# A Nanobody Against an Anti-Sigma Factor Antagonist

How does a binder cover a surface where greasy side chains lie among lysines and serines? Leucine, isoleucine and valine favor burial, a lysine offers a hydrocarbon stem but needs water or a partner at its charged tip, and a covered serine needs a hydrogen bond. That is the problem posed by this mostly helical site on a bacterial anti-sigma factor antagonist.

Target sequence: MASDVTRFNIQTIDGVTIAKFIDNRILDEATIQVIGEQMYRLVDDHGLRKVVLDFESVEHLSSAALGKLINMKKKMDAAGGQLAMCSLRSELLKIFKVTKLTKVFDIHASVEKALKGF

Starting nanobody: EVQLLESGGGEVQPGGSLRLSCAASGFTFRVLVSSWYRQAPGKQREWVSEIILGGYTFYAESVKGRFTISRDNAKNTLYLQMSSLRAEDTAVYYCAKLERSDDLDAKEHWGQGTLVTVKP

Here is the predicted structure of the unmutated complex.
């Protein structure tokens, strides 16, 4: 798999793709659009079906970015794949809890814990 | 300003049906969660059902299979279709919506409630 995604650092462990966000702040419309497009290409163009989104570097995330994540989840489900998330800082995890997105997403404290569910 | 107005409450026989509505207006930002709560006399307010971003729905165990939450985004209206109603469903029903007012916080908005009475 070519690693041409510029908003994510990509690595593969035991057939699972770890897409780590590069950006610390995912707030403005242009950044959110680019990140969403690159994230969707993991499924649509690269055919990846086992993906972990790693939020270790992400400090801030807007509600528009939440929409992109939901679309990624729906896209992965439609493709028969498996999506996990990991390393959400406590402030971000609180937002996921308040919005009930913890009931939608498979969220883990670390990459290592996320990988165990594959 | 945000306004939430519930309607559709009333008196009904056991086994009956009602549809509650919550007309919403005045949001500046995206609504992330829309919920129904209820409060019976002398009891704490309890969660009943919610619909969240992406259209996922969730129900309290006590109402699962009997109540259906839905929304009409064009009319900006939240619904609760209640069927197989029981005496224990008697309560004031509240609409609540969670708006994300900025990138740091979510703001919770509440309606004034609509009374549902299930009479024996």
């Amino acid at each position: 798999m070519a690693s041409d995604v510029t908003r994510f650092n990509i690595q593969t462990i035991d057939g699972v793709t770890i897409a780590k966000f590069i950006d610390n702040r995912i707030l403005d419309e242009a950044t959110i659009q680019v990140i969403g497009e690159q994230m969707y290409r993991l499924v649509d163009d690269h055919g990846l079906r086992k993906v972990v989104l790693d939020f270790e570097s992400v400090e801030h995330l807007s509600s528009a970015a939440l929409g992109k994540l939901i679309n990624m989840k729906k896209k992965m489900d439609a493709a028969g794949g498996q999506l996990a998330m990991c390393s959400l800082r406590s402030e971000l995890l609180k937002i996921f809890k308040v919005t009930k997105l913890t009931k939608v997403f498979d969220i883990h404290a670390s990459v290592e814990k996320a990988l165990k569910g594959f | 300003e945000v306004q939430l107005l519930e309607s559709g409450g009333g008196e009904v026989q056991p086994g009956g049906s009602l549809r509650l509505s919550c007309a919403a207006s005045g949001f500046t930002f995206r609504v992330l969660v829309s919920s129904w709560y209820r409060q019976a006399p002398g009891k704490q307010r309890e969660w009943v059902s919610e619909i969240i971003l992406g259209g996922y729905t969730f129900y309290a165990e006590s109402v699962k299979g009997r109540f259906t939450i839905s929304r009409d985004n064009a009319k900006n209206t939240l619904y609760l279709q209640m069927s197989s109603l029981r005496a224990e469903d008697t309560a004031v029903y509240y609409c609540a919506k969670l708006e994300r007012s900025d990138d740091l916080d979510a703001k919770e908005h509440w309606g004034q409630g609509t009374l549902v009475t299930v009479k024996p």

Every structure and outcome here is computed, with nothing measured at the bench. Residues are numbered sequentially along each chain, without an antibody numbering scheme. Each design is compared with the parent sequence, the best one up to that point.

In the starting model, the binder's CDR1 residues L32 and V33 rest on target T99. In CDR2, E50 and I52 meet target K100, L53 covers target L66 and I70, and G54, Y56 and F58 line the area around target K74, K103 and V104. CDR3 reaches toward target S63 and I95.

## CDR2 and the neighbouring loops

Q: What does F58->Y, which adds a hydroxyl to a CDR2 ring, do to the design?

A: It comes out behind in the prediction. Binder F58 lies against target K103, whereas the tyrosine version cannot be placed reliably on the target. The hydroxyl may be awkward to accommodate beside the lysine's stem.

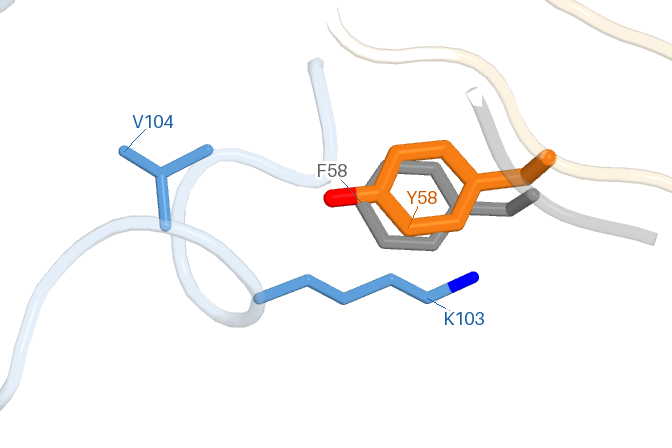
F58->Y beside target K103 and V104, with the old side chain in gray, the new one in orange and target residues in blue. In every panel, a dashed line is a polar contact in that particular model; the discussion ignores those that don't recur across predictions.

Q: What about leucines at both of those ends of the CDR2 stretch, G54->L/F58->L?

A: The pair is a predicted loss. In the parent sequence, the G54 backbone hydrogen-bonds to target K74 and F58 meets target K103. The variant has no dependable binding arrangement, and either added bulk or the missing ring could be responsible.

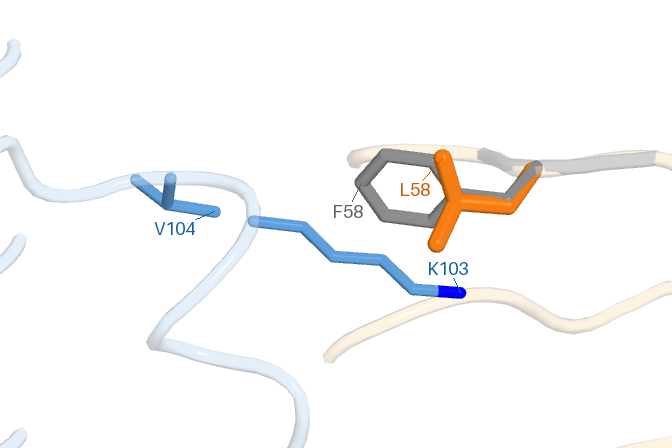
F58->L near target K103 and V104, with the variant overlaid on the parent's pose.

Q: How does a larger ring in CDR2, F58->W, fare?

A: It falls behind in the prediction. The contact with target K103 gives way to an uncertain complex. Tryptophan is still aromatic, so size and shape probably matter here too.

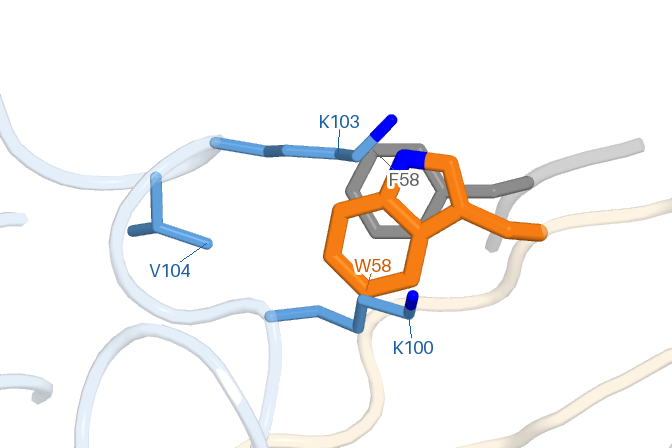
F58->W with target K100, K103 and V104.

Q: What happens when I52->K puts a positive charge in CDR2?

A: A predicted loss follows. Binder I52 leans on target K100, and with lysine there the model settles on no clear placement. Plausibly, a compact nonpolar partner suits that target lysine better than a like charge does.

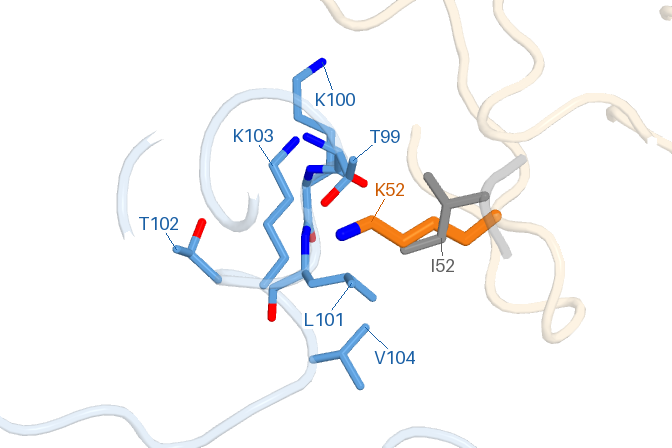
I52->K superimposed on the parent's pose, alongside target T99 through V104.

Q: And a negative charge in the same loop, G54->D?

A: This design comes out behind. The G54 backbone bonds to target K74, so an acid might seem a natural partner, yet no convincing complex forms in the model. Glycine may allow a backbone turn or a close approach that side chains hinder.

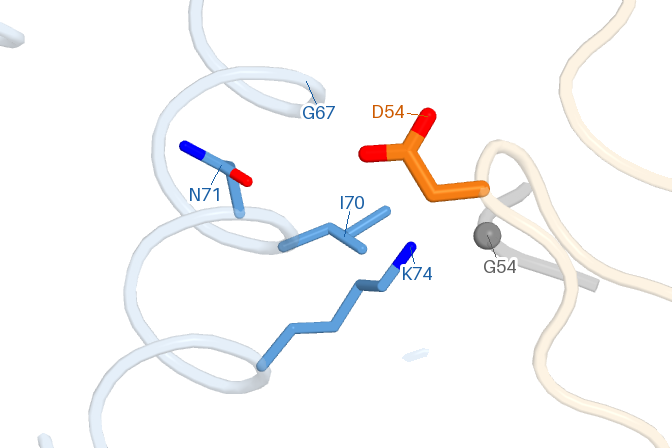
G54->D with target G67, I70, N71 and K74.

Q: Where does Y56->V, a small branched residue for a CDR2 ring, leave the design?

A: Behind the parent sequence in the prediction. Binder Y56 spans target K74 and V104, while the valine variant's position is unresolved. Valine is probably too short to cover the same surface.

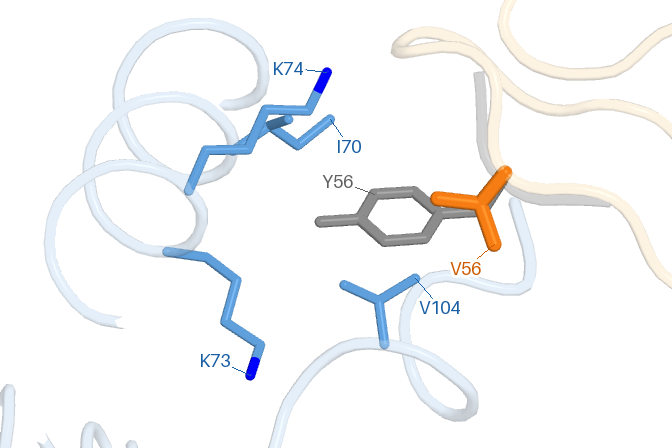
Y56->V overlaid on the parent's pose, near target I70, K73, K74 and V104.

Q: What comes of adding rings to CDR1 and CDR2 with L32->Y/G54->F?

A: The result is a predicted loss. Binder L32 touches target T99 and G54 bonds to target K74, but the variant gives no trustworthy geometry. This fits a preference for glycine at 54, although the tyrosine's effect cannot be separated.

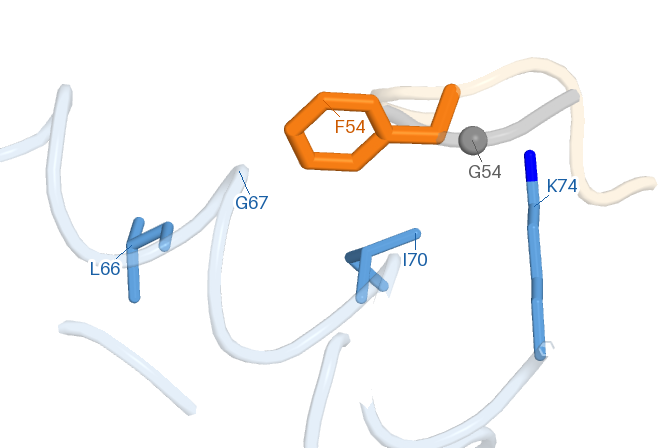
G54->F with target L66, G67, I70 and K74.

Q: How about Y56->L/L98->I, aliphatic replacements in CDR2 and CDR3?

A: Together they come out behind. In the parent sequence, Y56 covers target K74 and V104, and L98 only grazes target V98 and T99. The variant cannot be placed with confidence. Losing the ring is a reasonable suspect, given the valine result, but isoleucine may contribute.

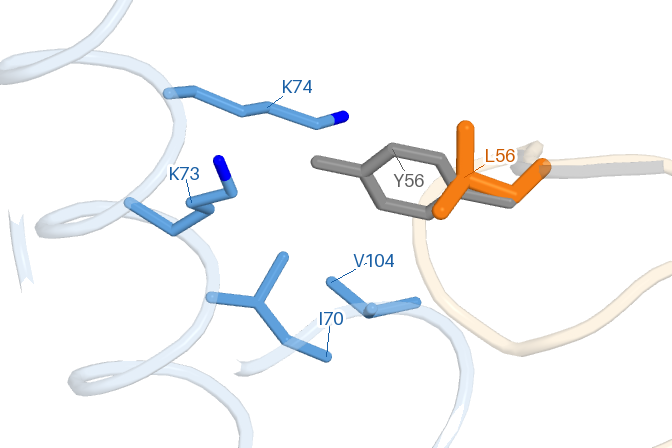
Y56->L set on the parent's pose, with target I70, K73, K74 and V104.

Q: What is the effect of a polar amide in CDR2, F58->Q?

A: It brings a predicted loss, so the starting nanobody remains the parent sequence. Glutamine could in principle hydrogen-bond to target K103, where F58 rests, but no reliable complex emerges. Across the replacements at 58, the simplest inference is that a plain ring of phenylalanine's size fits best.

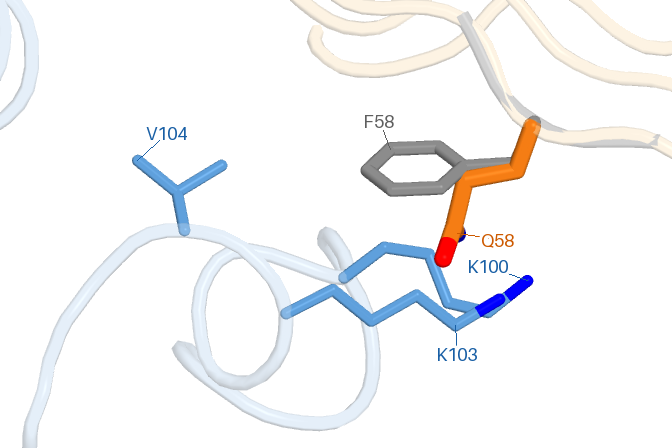
F58->Q overlaid on the parent's pose, near target K100, K103 and V104.

## CDR3 and the target's serines

Q: What does reversing a CDR3 charge with R100->E do?

A: It gives a large predicted gain and becomes the parent sequence. Binder R100 hydrogen-bonds to the backbone of target L61 and lies against target S63 and I95. E100 instead hydrogen-bonds to target S63. Elsewhere, binder R30 gains a hydrogen bond to that serine and binder L104 settles on target I95, while binder E50 loses its salt bridge to target K100. A shorter side chain may let the loops seat better, and shedding positive charge may help near a lysine-rich site.

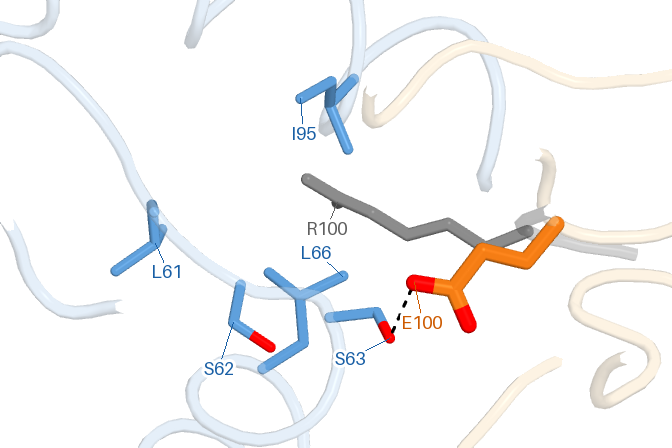
R100->E with target L61, S62, S63, L66 and I95.

Q: What if E100->L/D102->P replaces two CDR3 acids with nonpolar residues?

A: The design comes out ahead in the prediction, and both edits carry forward. Binder L100 rests against target S63 in place of the glutamate's hydrogen bond. D102 has no stable contact, whereas P102 forms a backbone-to-backbone hydrogen bond with target S63. The binder's S101 backbone also bonds to that serine, as R30 lets go of it. Binder Y56 now reaches target I70, and binder L98 closes on target T99.

Proline restricts backbone motion and may hold the loop in a suitable shape, though neither edit can take the credit alone. An acid at binder position 100 is evidently dispensable.

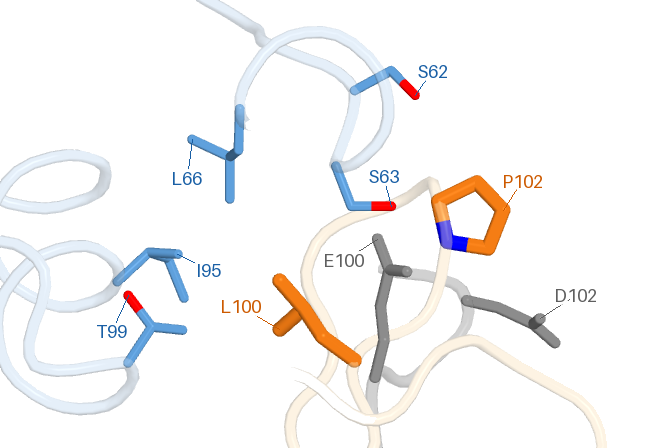
E100->L/D102->P near target S62, S63, L66, I95 and T99.

Q: How does an aromatic residue at that CDR3 position, L100->Y, compare?

A: It lands behind the parent sequence. Binder L100 sits on target S63, but tyrosine lies against target T99 instead. Binder R30 moves onto target S63 and A64, and binder E50 switches its salt bridge from target K103 to K100. Binder V33 loses target K100, and binder Y56 loses target I70. Like arginine, tyrosine may be large enough to shift how the whole binder sits.

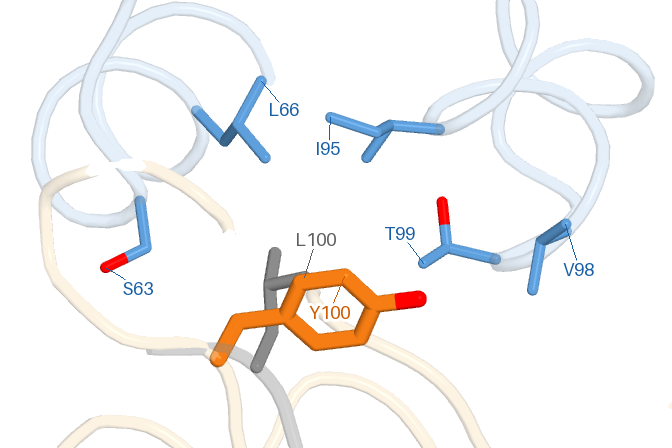
L100->Y with target S63, L66, I95, V98 and T99.

Q: Farther along CDR3, what does L104->W bring?

A: A large predicted loss. Binder L104 touches target S63 and I95. Tryptophan keeps those contacts, adds target L61, S62 and L66, and hydrogen-bonds to the L61 backbone. The contacts do not explain the loss, a reminder that touching more of the target need not improve a design.

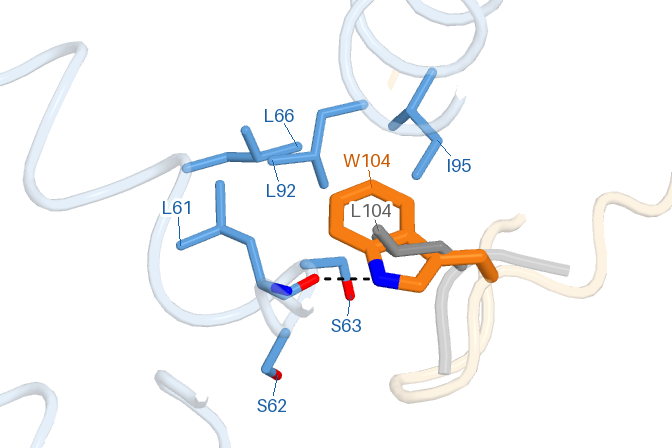
L104->W among target L61, S62, S63, L66, L92 and I95.

Q: What follows when D103->Q trades a CDR3 acid for a neutral amide?

A: There is a predicted gain, and Q103 joins the parent sequence. Neither the aspartate nor the glutamine holds a lasting target contact here, but the backbone of binder P102 gains a hydrogen bond to target S62. The benefit is probably indirect, through the loop's shape.

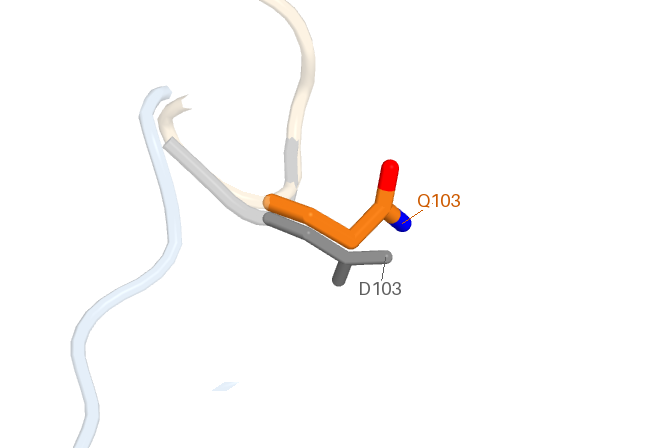
D103->Q, with no target residue near enough to draw.

Q: What about a long, charged side chain in CDR3, S101->R?

A: It comes out far behind in the prediction. Binder S101 bonds to target S63 through its backbone, and the arginine variant has no well-defined place on the target. Bulk or charge may disturb the loop shape on which that bond depends.

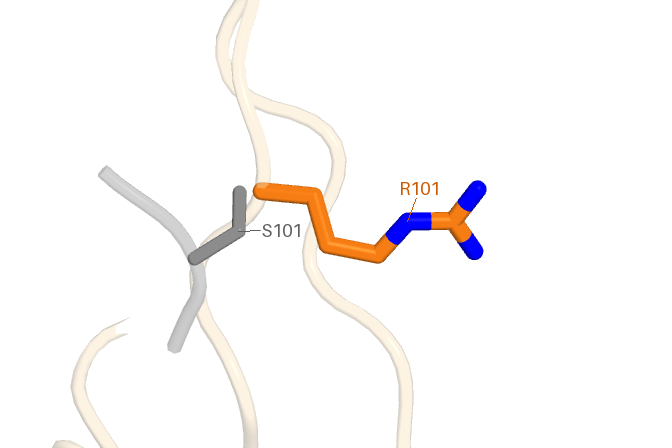
S101->R, with no target residue within drawing distance.

## CDR2 and CDR3 across the helices

Q: How does Y56->A/L98->Y fare, removing a ring from CDR2 and adding one to CDR3?

A: The predicted loss is large, and the parent sequence stands. Binder Y56 covers target I70, K74 and V104, while binder L98 meets target V98 and T99. The variant yields no credible complex. Alanine may leave a gap and tyrosine may crowd its neighbours, but their effects cannot be told apart.

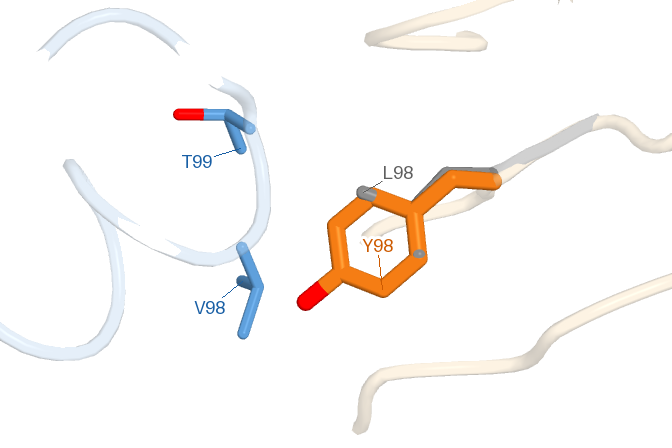
L98->Y superimposed on the parent's pose, beside target V98 and T99.

## The whole interface

The best design in the series carries R100->L/D102->P/D103->Q. It comes out far ahead of the starting nanobody in the prediction, with a confidently modelled interface.

Its sequence: EVQLLESGGGEVQPGGSLRLSCAASGFTFRVLVSSWYRQAPGKQREWVSEIILGGYTFYAESVKGRFTISRDNAKNTLYLQMSSLRAEDTAVYYCAKLELSPQLDAKEHWGQGTLVTVKP

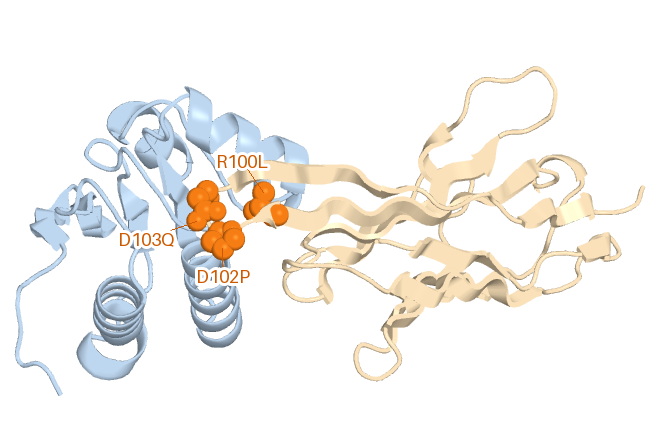
The final complex, with the target in pale blue, the binder in pale orange and side chains that differ from the start as orange spheres.

What does this target want from a binder? Along its lysines and helices, the predictions favor nonpolar CDR2 packing: I52 against target K100, Y56 across target I70, K74 and V104, and F58 against target K103. They also favor glycine at 54, whose backbone bonds to target K74. Binder L32, V33, E50, L53 and L98 complete this face, though none is varied alone.

At target S62 and S63, the predictions favor backbone hydrogen bonds from binder S101 and P102, flanked by medium-sized leucines at 100 and 104, with neutral glutamine at 103. They disfavor replacing the CDR2 rings, adding a side chain at binder position 54, placing positive charge at 52, 100 or 101, and putting a large aromatic residue at 100 or 104.